Biochemist: A loop tyrosine, sharing a surface with a cluster of acidic side chains, marks the site on our target, a metazoan SRCR domain-containing protein. The binder is a 90-residue miniprotein.

The target sequence is: MLELLGSTPPACYDGSIRLVGGTNSMEGRVEVCSSGAWGTVCDDSWDSTDAGVVCRQLGYGSGTAFGSAYFGQGNGSIVLDDVQCVGSESYLTNCTHTTNHNCGHSEDAGVRCALCTTGSIRLVGGSHDWEGRVE

The starting binder is: MKHMSLKFILKNWEEFKEKILKSNDKQLIKGIFRNMKIGAENAESKEDLRILKEKLKELKKEVEKSDNKFAKMQIVKIETMISIIERLLQ

Co-folded model of the target and the binder:
């Protein structure tokens, strides 16, 4: 506890994602932790595949993509641009992207996530009945 | 600020639509969508908003059938504009 932030946890760990400005916790502007601070994603090349990676990283199912700061503008750095996920990535930051952009916060990307369907059970180690009831 | 009105956008709709369908100029296309959002947000007429919404639905269909990959990348901007208009019409 050397930073005088007291007992507050670290603001974020790099690669973490949060959704801000939605009407509930399953939607909002996508913010990504980079260098210990929350940044935003530009909506250039933003699509439903990218939204799906975000939503699954957060423990949800599919996602609908939004652009044009639909969920409001962020304040920090725009840390990702031209995100082009293929759909199998576990983390948004593992998708192809660039950090060299000419974007403004009027172009901040967002998502609306849906819950996983009960018929979309992962093959890795899970029980259909057990997993469906916990989530 | 030098922002186009929604009436100007609708009056010149076919020109803006052709640019969205055919241009690869990222900054031009960003400018078109930015002005469209501002024009919608400052619209004086709900009827103009409804007209723009229908124009956008038609544009989305044309983009989905287009061979221009850059135009297809604008689908989320088009869908987002429709959602913005729906919110404004509430």
């Amino acid at each position: 506890m050397l930073e005088l932030l007291g007992s507050t946890p670290p603001a974020c760990y790099d690669g973490s994602i949060r959704l801000v400005g939605g009407t509930n916790s399953m939607e909002g502007r996508v913010e990504v932790c980079s260098s210990g601070a929350w940044g935003t994603v530009c909506d250039d090349s933003w699509d439903s595949t990218d939204a799906g990676v975000v939503c699954r990283q957060l423990g949800y199912g599919s996602g609908t993509a939004f652009g044009s700061a639909y969920f409001g503008q962020g304040n920090g750095s725009i840390v990702l641009d031209d995100v082009q996920c293929v759909g199998s990535e576990s983390y948004l930051t593992n998708c192809t992207h660039t950090t060299n952009h000419n974007c403004g916060h009027s172009e901040d990307a967002g998502v609306r996530c849906a819950l996983c369907t009960t018929g979309s059970i992962r093959l890795v180690g899970g029980s259909h009945d057990w997993e469906g009831r916990v989530e | 600020m030098k922002h186009m009105s929604l009436k100007f956008i609708l009056k010149n709709w076919e020109e803006f639509k052709e640019k969205i369908l055919k241009s690869n100029d990222k900054q031009l296309i960003k400018g078109i969508f930015r002005n469209m959002k501002i024009g919608a947000e400052n619209a004086e007429s709900k009827e103009d908003l409804r007209i723009l919404k229908e124009k956008l639905k038609e544009l989305k269909k044309e983009v989905e059938k287009s061979d221009n990959k850059f135009a297809k990348m604008q689908i989320v901007k088009i869908e987002t504009m429709i959602s913005i208009i729906e919110r404004l019409l509430q």

How do they fit together?

Structural biologist: Every structure here is predicted, and every outcome is inferred from those models rather than measured. The binder's helix 4 runs across the site, from the target's Asp43 and Ser45, past the strand residues Ala65 and Phe66, to that tyrosine, Tyr70. Helix 2 adds lysines that reach the target's Asp44, Asp82, Glu107 and Ser68.

Biochemist: Take the binder's methionine 73 to serine. What does that do?

Structural biologist: Met73, on helix 4, rests against the target's Ser45. The mutant is superior to the start by the score and becomes the best design so far. Ser73 holds no consistent contact in this model, so the gain may come from removing bulk at a tight spot.

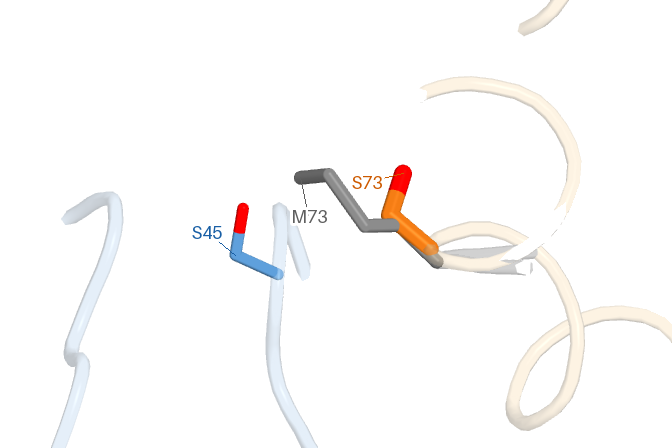
Methionine 73 to serine near target Ser45, with the old side chain gray, the new one orange and the target residue blue. Here and below, any dashes link polar atoms that lie close in one sampled model; the discussion ignores those that don't recur across predictions.

Biochemist: With Ser73 in place, what about lysine 37 to leucine?

Structural biologist: Lys37, on helix 2, hydrogen-bonds to the backbone of target Ser68. The modelled interaction gets much weaker, and the binder has no reliable placement. Leucine's side chain cannot donate that bond and also removes a positive charge facing an acidic target; either could matter.

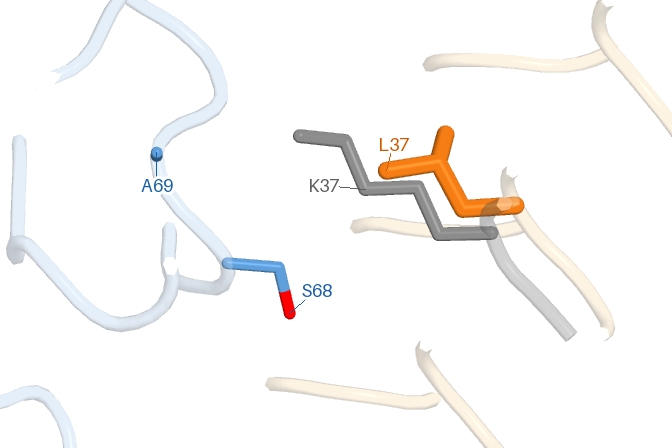
Lysine 37 to leucine, beside target Ser68 and Ala69.

Biochemist: And lysine 77 to alanine, on helix 4?

Structural biologist: Lys77 lies against target Asp43 and forms salt bridges with it and Asp44. By the score, this mutant is far inferior. No dependable complex emerges, plausibly because a methyl group leaves those neighbouring carboxylates without a key positive partner.

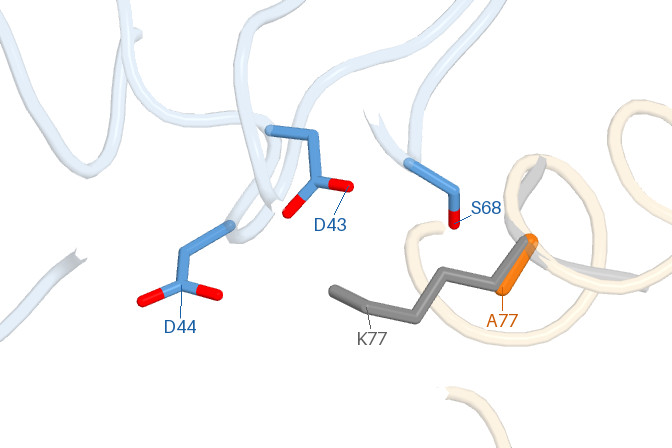
Lysine 77 to alanine, laid onto the earlier design's pose, with target Asp43, Asp44 and Ser68.

Biochemist: How does valine 76 to tyrosine fare?

Structural biologist: Val76, also on helix 4, nestles against the target's Trp46, Ala65 and Phe66. The replacement greatly weakens the modelled interaction and leaves the docking uncertain. The ring is probably too large for a hydrophobic patch that valine fits closely.

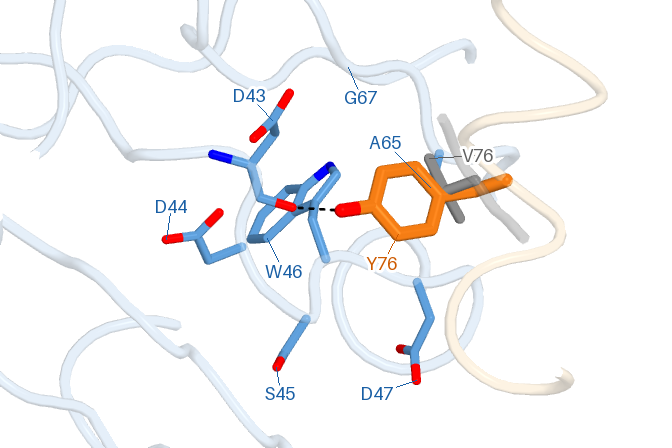
Valine 76 to tyrosine, with target residues including Trp46, Ala65 and Gly67.

Biochemist: What about valine 76 to leucine?

Structural biologist: Valine's partners are the same, and the mutant is inferior by the score, though less severely than with tyrosine. Leu76 still touches target Trp46, Ala65 and Phe66, so the contacts alone don't explain the loss. Shape may, since leucine is longer and branches farther from the backbone.

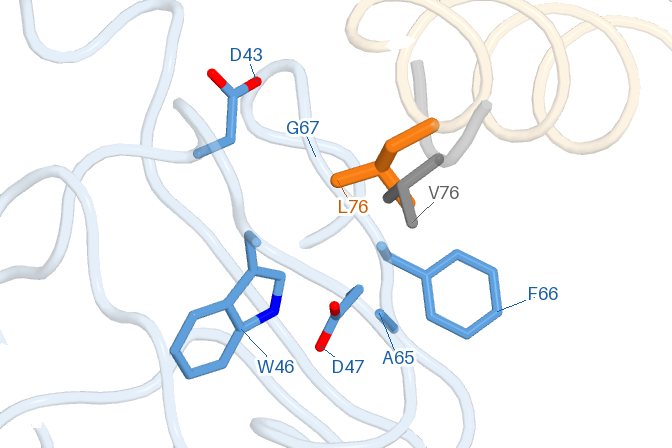
Valine 76 to leucine, near target Trp46, Ala65 and Phe66.

Biochemist: A turn along the helix, what comes of threonine 80 to leucine?

Structural biologist: Thr80 hydrogen-bonds to the backbone of target Gly67 and sits against that glycine and Tyr70. The modelled interaction becomes far weaker, with no trustworthy arrangement of the chains. Leucine lacks the hydroxyl and adds bulk, which likely suits such a close approach to the target's backbone poorly.

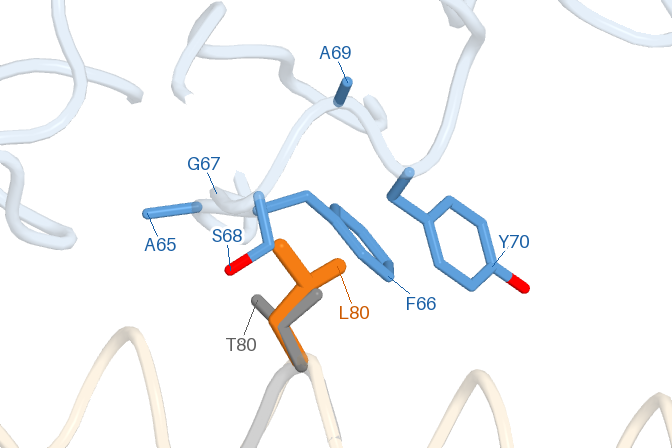
Threonine 80 to leucine, laid onto the earlier design's pose, near target Gly67 and Tyr70.

Biochemist: And valine 76 to glycine?

Structural biologist: Val76 still covers the target's Trp46, Ala65 and Phe66. This mutant is greatly inferior by the score, and its position on the target is unresolved. Glycine offers no side chain to bury and tends to destabilize helices. Taken with leucine and tyrosine, it suggests a narrow range of acceptable sizes.

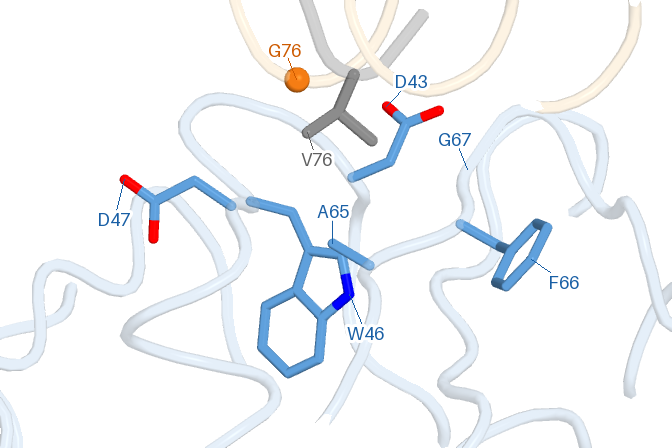
Valine 76 to glycine, facing target Trp46, Ala65 and Phe66.

Biochemist: What does lysine 77 to tyrosine give?

Structural biologist: Lys77 pairs with target Asp43 and Asp44. With tyrosine, the modelled interaction gets much weaker. Tyr77 hydrogen-bonds to both aspartates and leans on Asp43, while the binder's Thr80 loses its packing against target Gly67. Neutral hydrogen bonds seem a poor substitute for lysine's salt bridges, and the ring may nudge the helix.

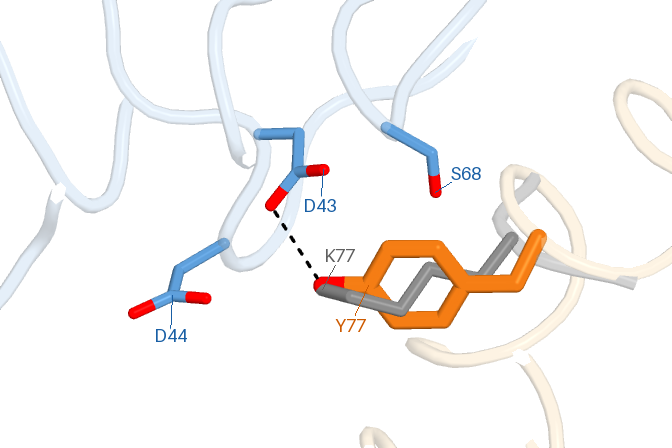
Lysine 77 to tyrosine, with target Asp43, Asp44 and Ser68.

Biochemist: How about arginine 87 to tryptophan?

Structural biologist: Arg87, near the end of helix 4, lies against target Tyr70. The modelled interaction gets stronger, so Trp87 joins Ser73 in the best design so far. One might expect ring stacking, but the tryptophan makes no lasting contact with the target. The contacts leave this gain unexplained.

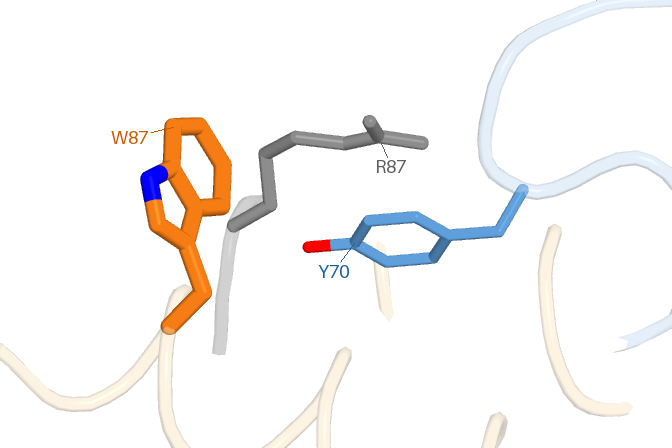
Arginine 87 to tryptophan, shown with target Tyr70.

Biochemist: On that design, what about threonine 80 to serine?

Structural biologist: Thr80 bonds to the target's Gly67 backbone and touches both Gly67 and Tyr70. The mutant is inferior by the score. Ser80 keeps the hydrogen bond and the glycine contact but loses Tyr70, suggesting that threonine's methyl group contributes.

Other shifts complicate that reading. The binder's Arg34 now meets target Ser106, its Lys37 gains hydrogen bonds to the backbone of target Ser68 and Ala69, and its Lys30 loses a salt bridge to target Glu107.

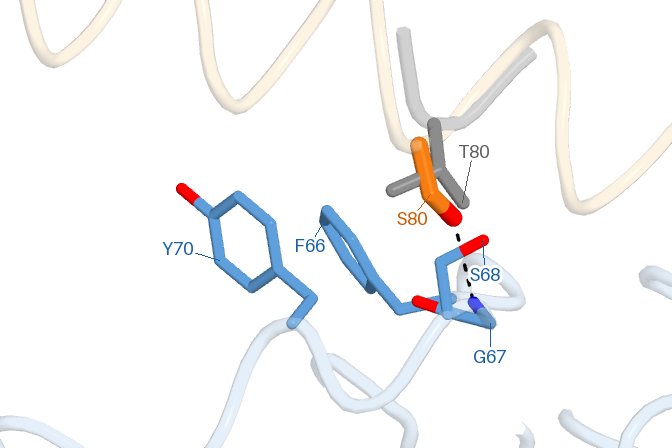
Threonine 80 to serine, near target Gly67 and Tyr70.

Biochemist: Over on helix 2, what happens with lysine 26 to glutamate?

Structural biologist: Lys26 forms salt bridges with target Asp44 and Glu107, and lies alongside the latter. The modelled interaction weakens sharply, and no convincing bound arrangement remains. Repulsion is the likely cause, since the replacement points a carboxylate toward an acidic cluster.

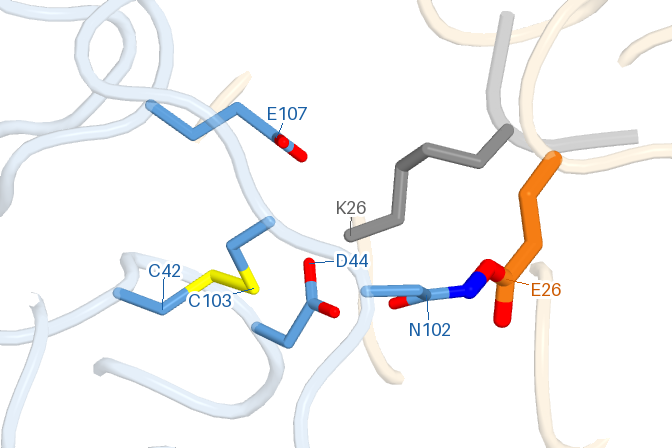
Lysine 26 to glutamate, near target Asp44, Asn102 and Glu107.

Biochemist: And lysine 26 to tyrosine?

Structural biologist: The lysine starts with those same salt bridges. This mutant is about level by the score, and the best design so far keeps Lys26. Tyr26 only grazes target Asn102. The bridges therefore look dispensable, which suggests that glutamate's problem is mainly its negative charge.

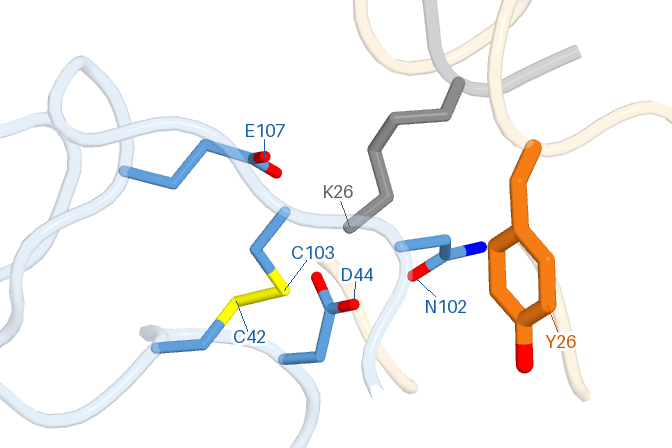
Lysine 26 to tyrosine, near target Asp44, Asn102 and Glu107.

Biochemist: What about serine 73 to methionine, now that Trp87 is present?

Structural biologist: In this design, the backbone of Ser73 hydrogen-bonds to the backbone of target Ser45. Restoring methionine is far inferior by the score. Met73 keeps that bond and presses against target Asp44 and Ser45, while the binder's Lys26 gains a contact with target Cys103. Added contact need not help: a long nonpolar chain may crowd this polar loop.

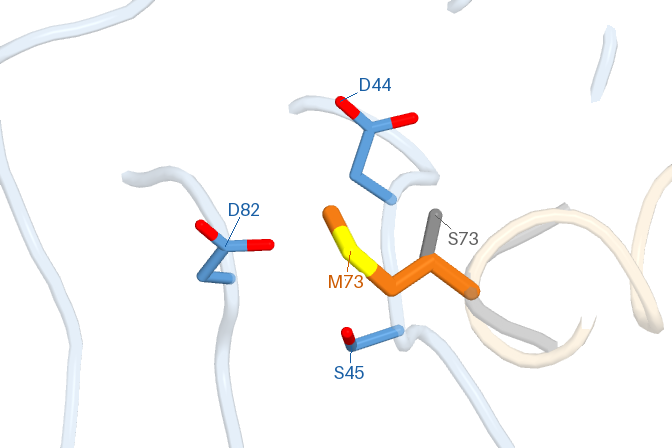
Serine 73 to methionine, with target Asp44, Ser45 and Asp82.

Biochemist: How does leucine 28 to alanine turn out?

Structural biologist: Leu28, on helix 2, has no persistent partner on the target. The mutant is superior by the score, and Ala28 is carried forward with Ser73 and Trp87. Alanine doesn't engage the target either, so the contacts offer no explanation. A change in how the binder's helices settle together is only a guess.

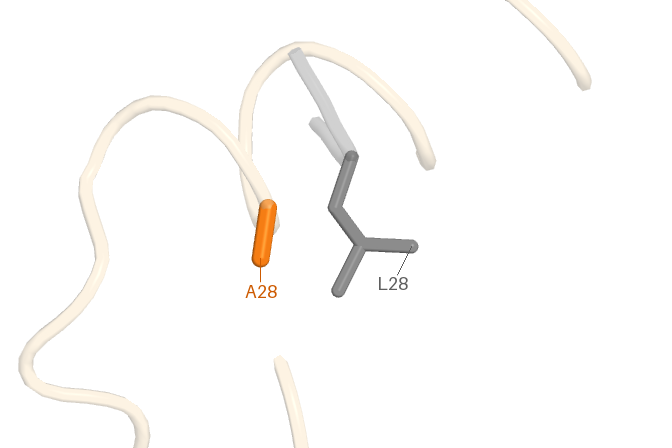
Leucine 28 to alanine, with no target residue close enough to be drawn.

Biochemist: And serine 73 to methionine in this Ala28 background?

Structural biologist: Ser73 again shares a backbone hydrogen bond with target Ser45. The modelled interaction gets much weaker here too. Met73 retains the bond and touches target Asp44, while the binder's Lys37 loses its packing against target Ser68. Since either residue makes the backbone bond, the side chain's bulk is the likelier problem.

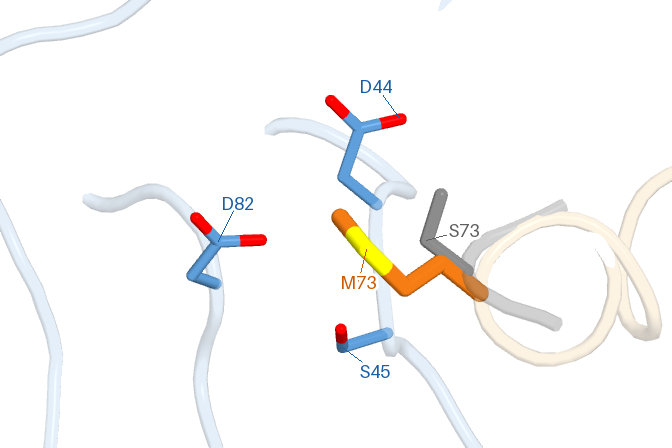
Serine 73 to methionine, beside target Asp44, Ser45 and Asp82.

Biochemist: Next door, what does glutamine 74 to serine do?

Structural biologist: Gln74 hydrogen-bonds to target Asp44. By the score, the replacement is inferior. Ser74 has no regular contact with the target, probably because it is too short to reach the aspartate.

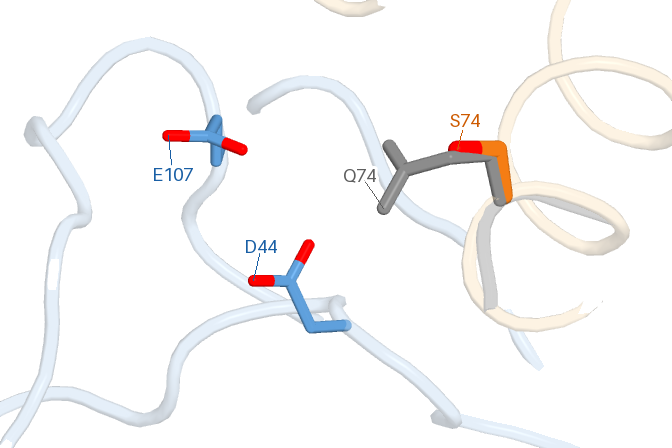
Glutamine 74 to serine, with target Asp44 and Glu107.

Biochemist: What about lysine 77 to arginine?

Structural biologist: Lys77 now forms salt bridges with target Asp43, Asp44 and Glu107, and fits against Asp43 and Glu107. The mutant is far inferior by the score and cannot be placed with any certainty. Arginine keeps the charge, so geometry apparently matters too. Its broad, flat guanidinium may not fit where lysine's compact ammonium group does.

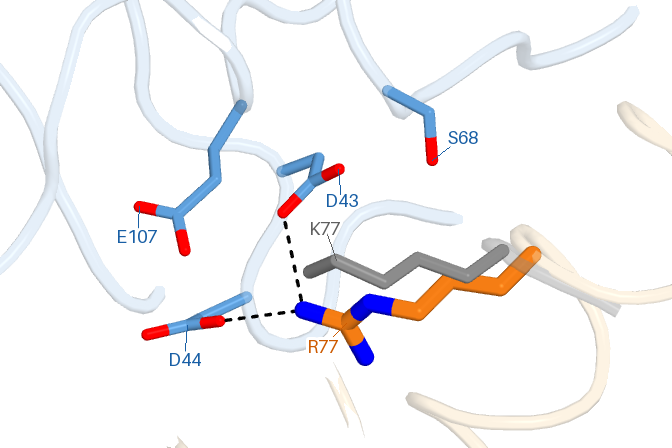
Lysine 77 to arginine, near target Asp43, Asp44 and Glu107.

Biochemist: How does valine 76 to tyrosine behave in this background?

Structural biologist: Here Val76 is surrounded by target Asp43, Trp46, Ala65, Phe66 and Gly67. Once more the modelled interaction becomes far weaker, with no well-defined docking. The changes elsewhere apparently make no room for the ring.

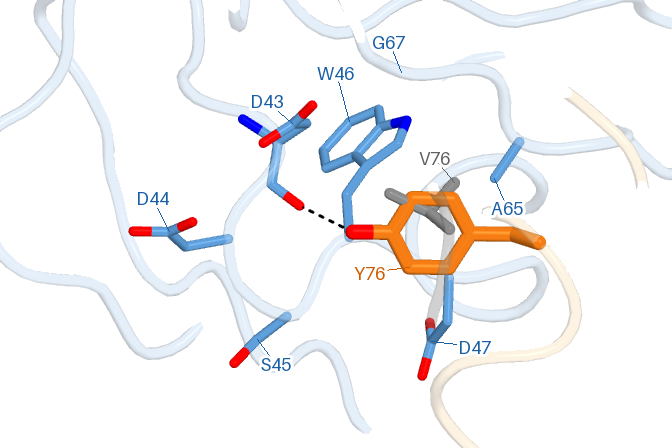
Valine 76 to tyrosine, near target Asp43, Trp46, Ala65 and Gly67.

Biochemist: And lysine 77 to serine?

Structural biologist: Lys77 bridges the target's Asp43, Asp44 and Glu107. Serine makes the modelled interaction much weaker, and the predicted complex is unreliable. A short, neutral side chain presumably supplies neither the reach nor the charge this cluster favors.

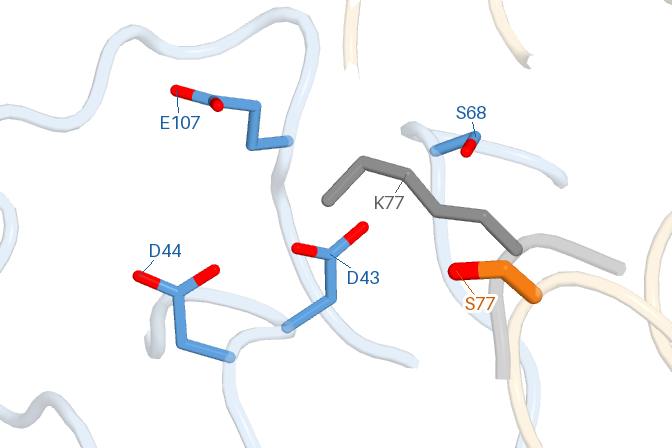
Lysine 77 to serine, near target Asp43, Asp44 and Glu107.

Biochemist: Which design comes out best overall?

Structural biologist: The one combining methionine 73 to serine, arginine 87 to tryptophan and leucine 28 to alanine. It is far superior to the start by the score, and its interface is predicted with confidence.

Its sequence is: MKHMSLKFILKNWEEFKEKILKSNDKQAIKGIFRNMKIGAENAESKEDLRILKEKLKELKKEVEKSDNKFAKSQIVKIETMISIIEWLLQ

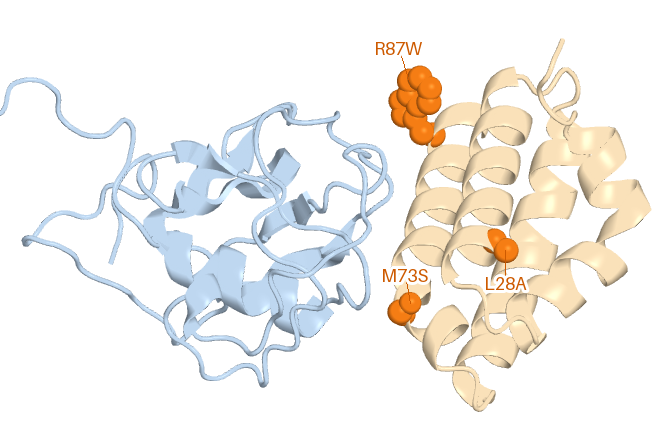
The whole final complex, with the target pale blue, the binder pale orange and the side chains that differ from the start as orange spheres.

Biochemist: So what does this target want from a binder?

Structural biologist: The predictions favor a closely fitted helix 4. That means lysine at 77 among the target's Asp43, Asp44 and Glu107, a compact valine at 76 against its Trp46, Ala65 and Phe66, and threonine at 80, bonding to its Gly67 backbone while touching Tyr70. They also favor a small serine at 73 beside target Ser45, glutamine at 74 reaching target Asp44, and lysine at 37 by target Ser68.

The binder's Lys30 pairs with the acidic cluster, its Gln27 bonds to the backbone of target Asn102, and its Ile84 meets target Tyr70, but no mutant tests them. Ala28 and Trp87 are favored without any steady contact to explain why.

The things to avoid, on these predictions, are negative charge at binder position 26, methionine at 73, leucine at 37 or 80, trimming 74 or 80 to serine, and either enlarging or removing the side chain at 76. At 77, the models favor lysine itself, even over arginine.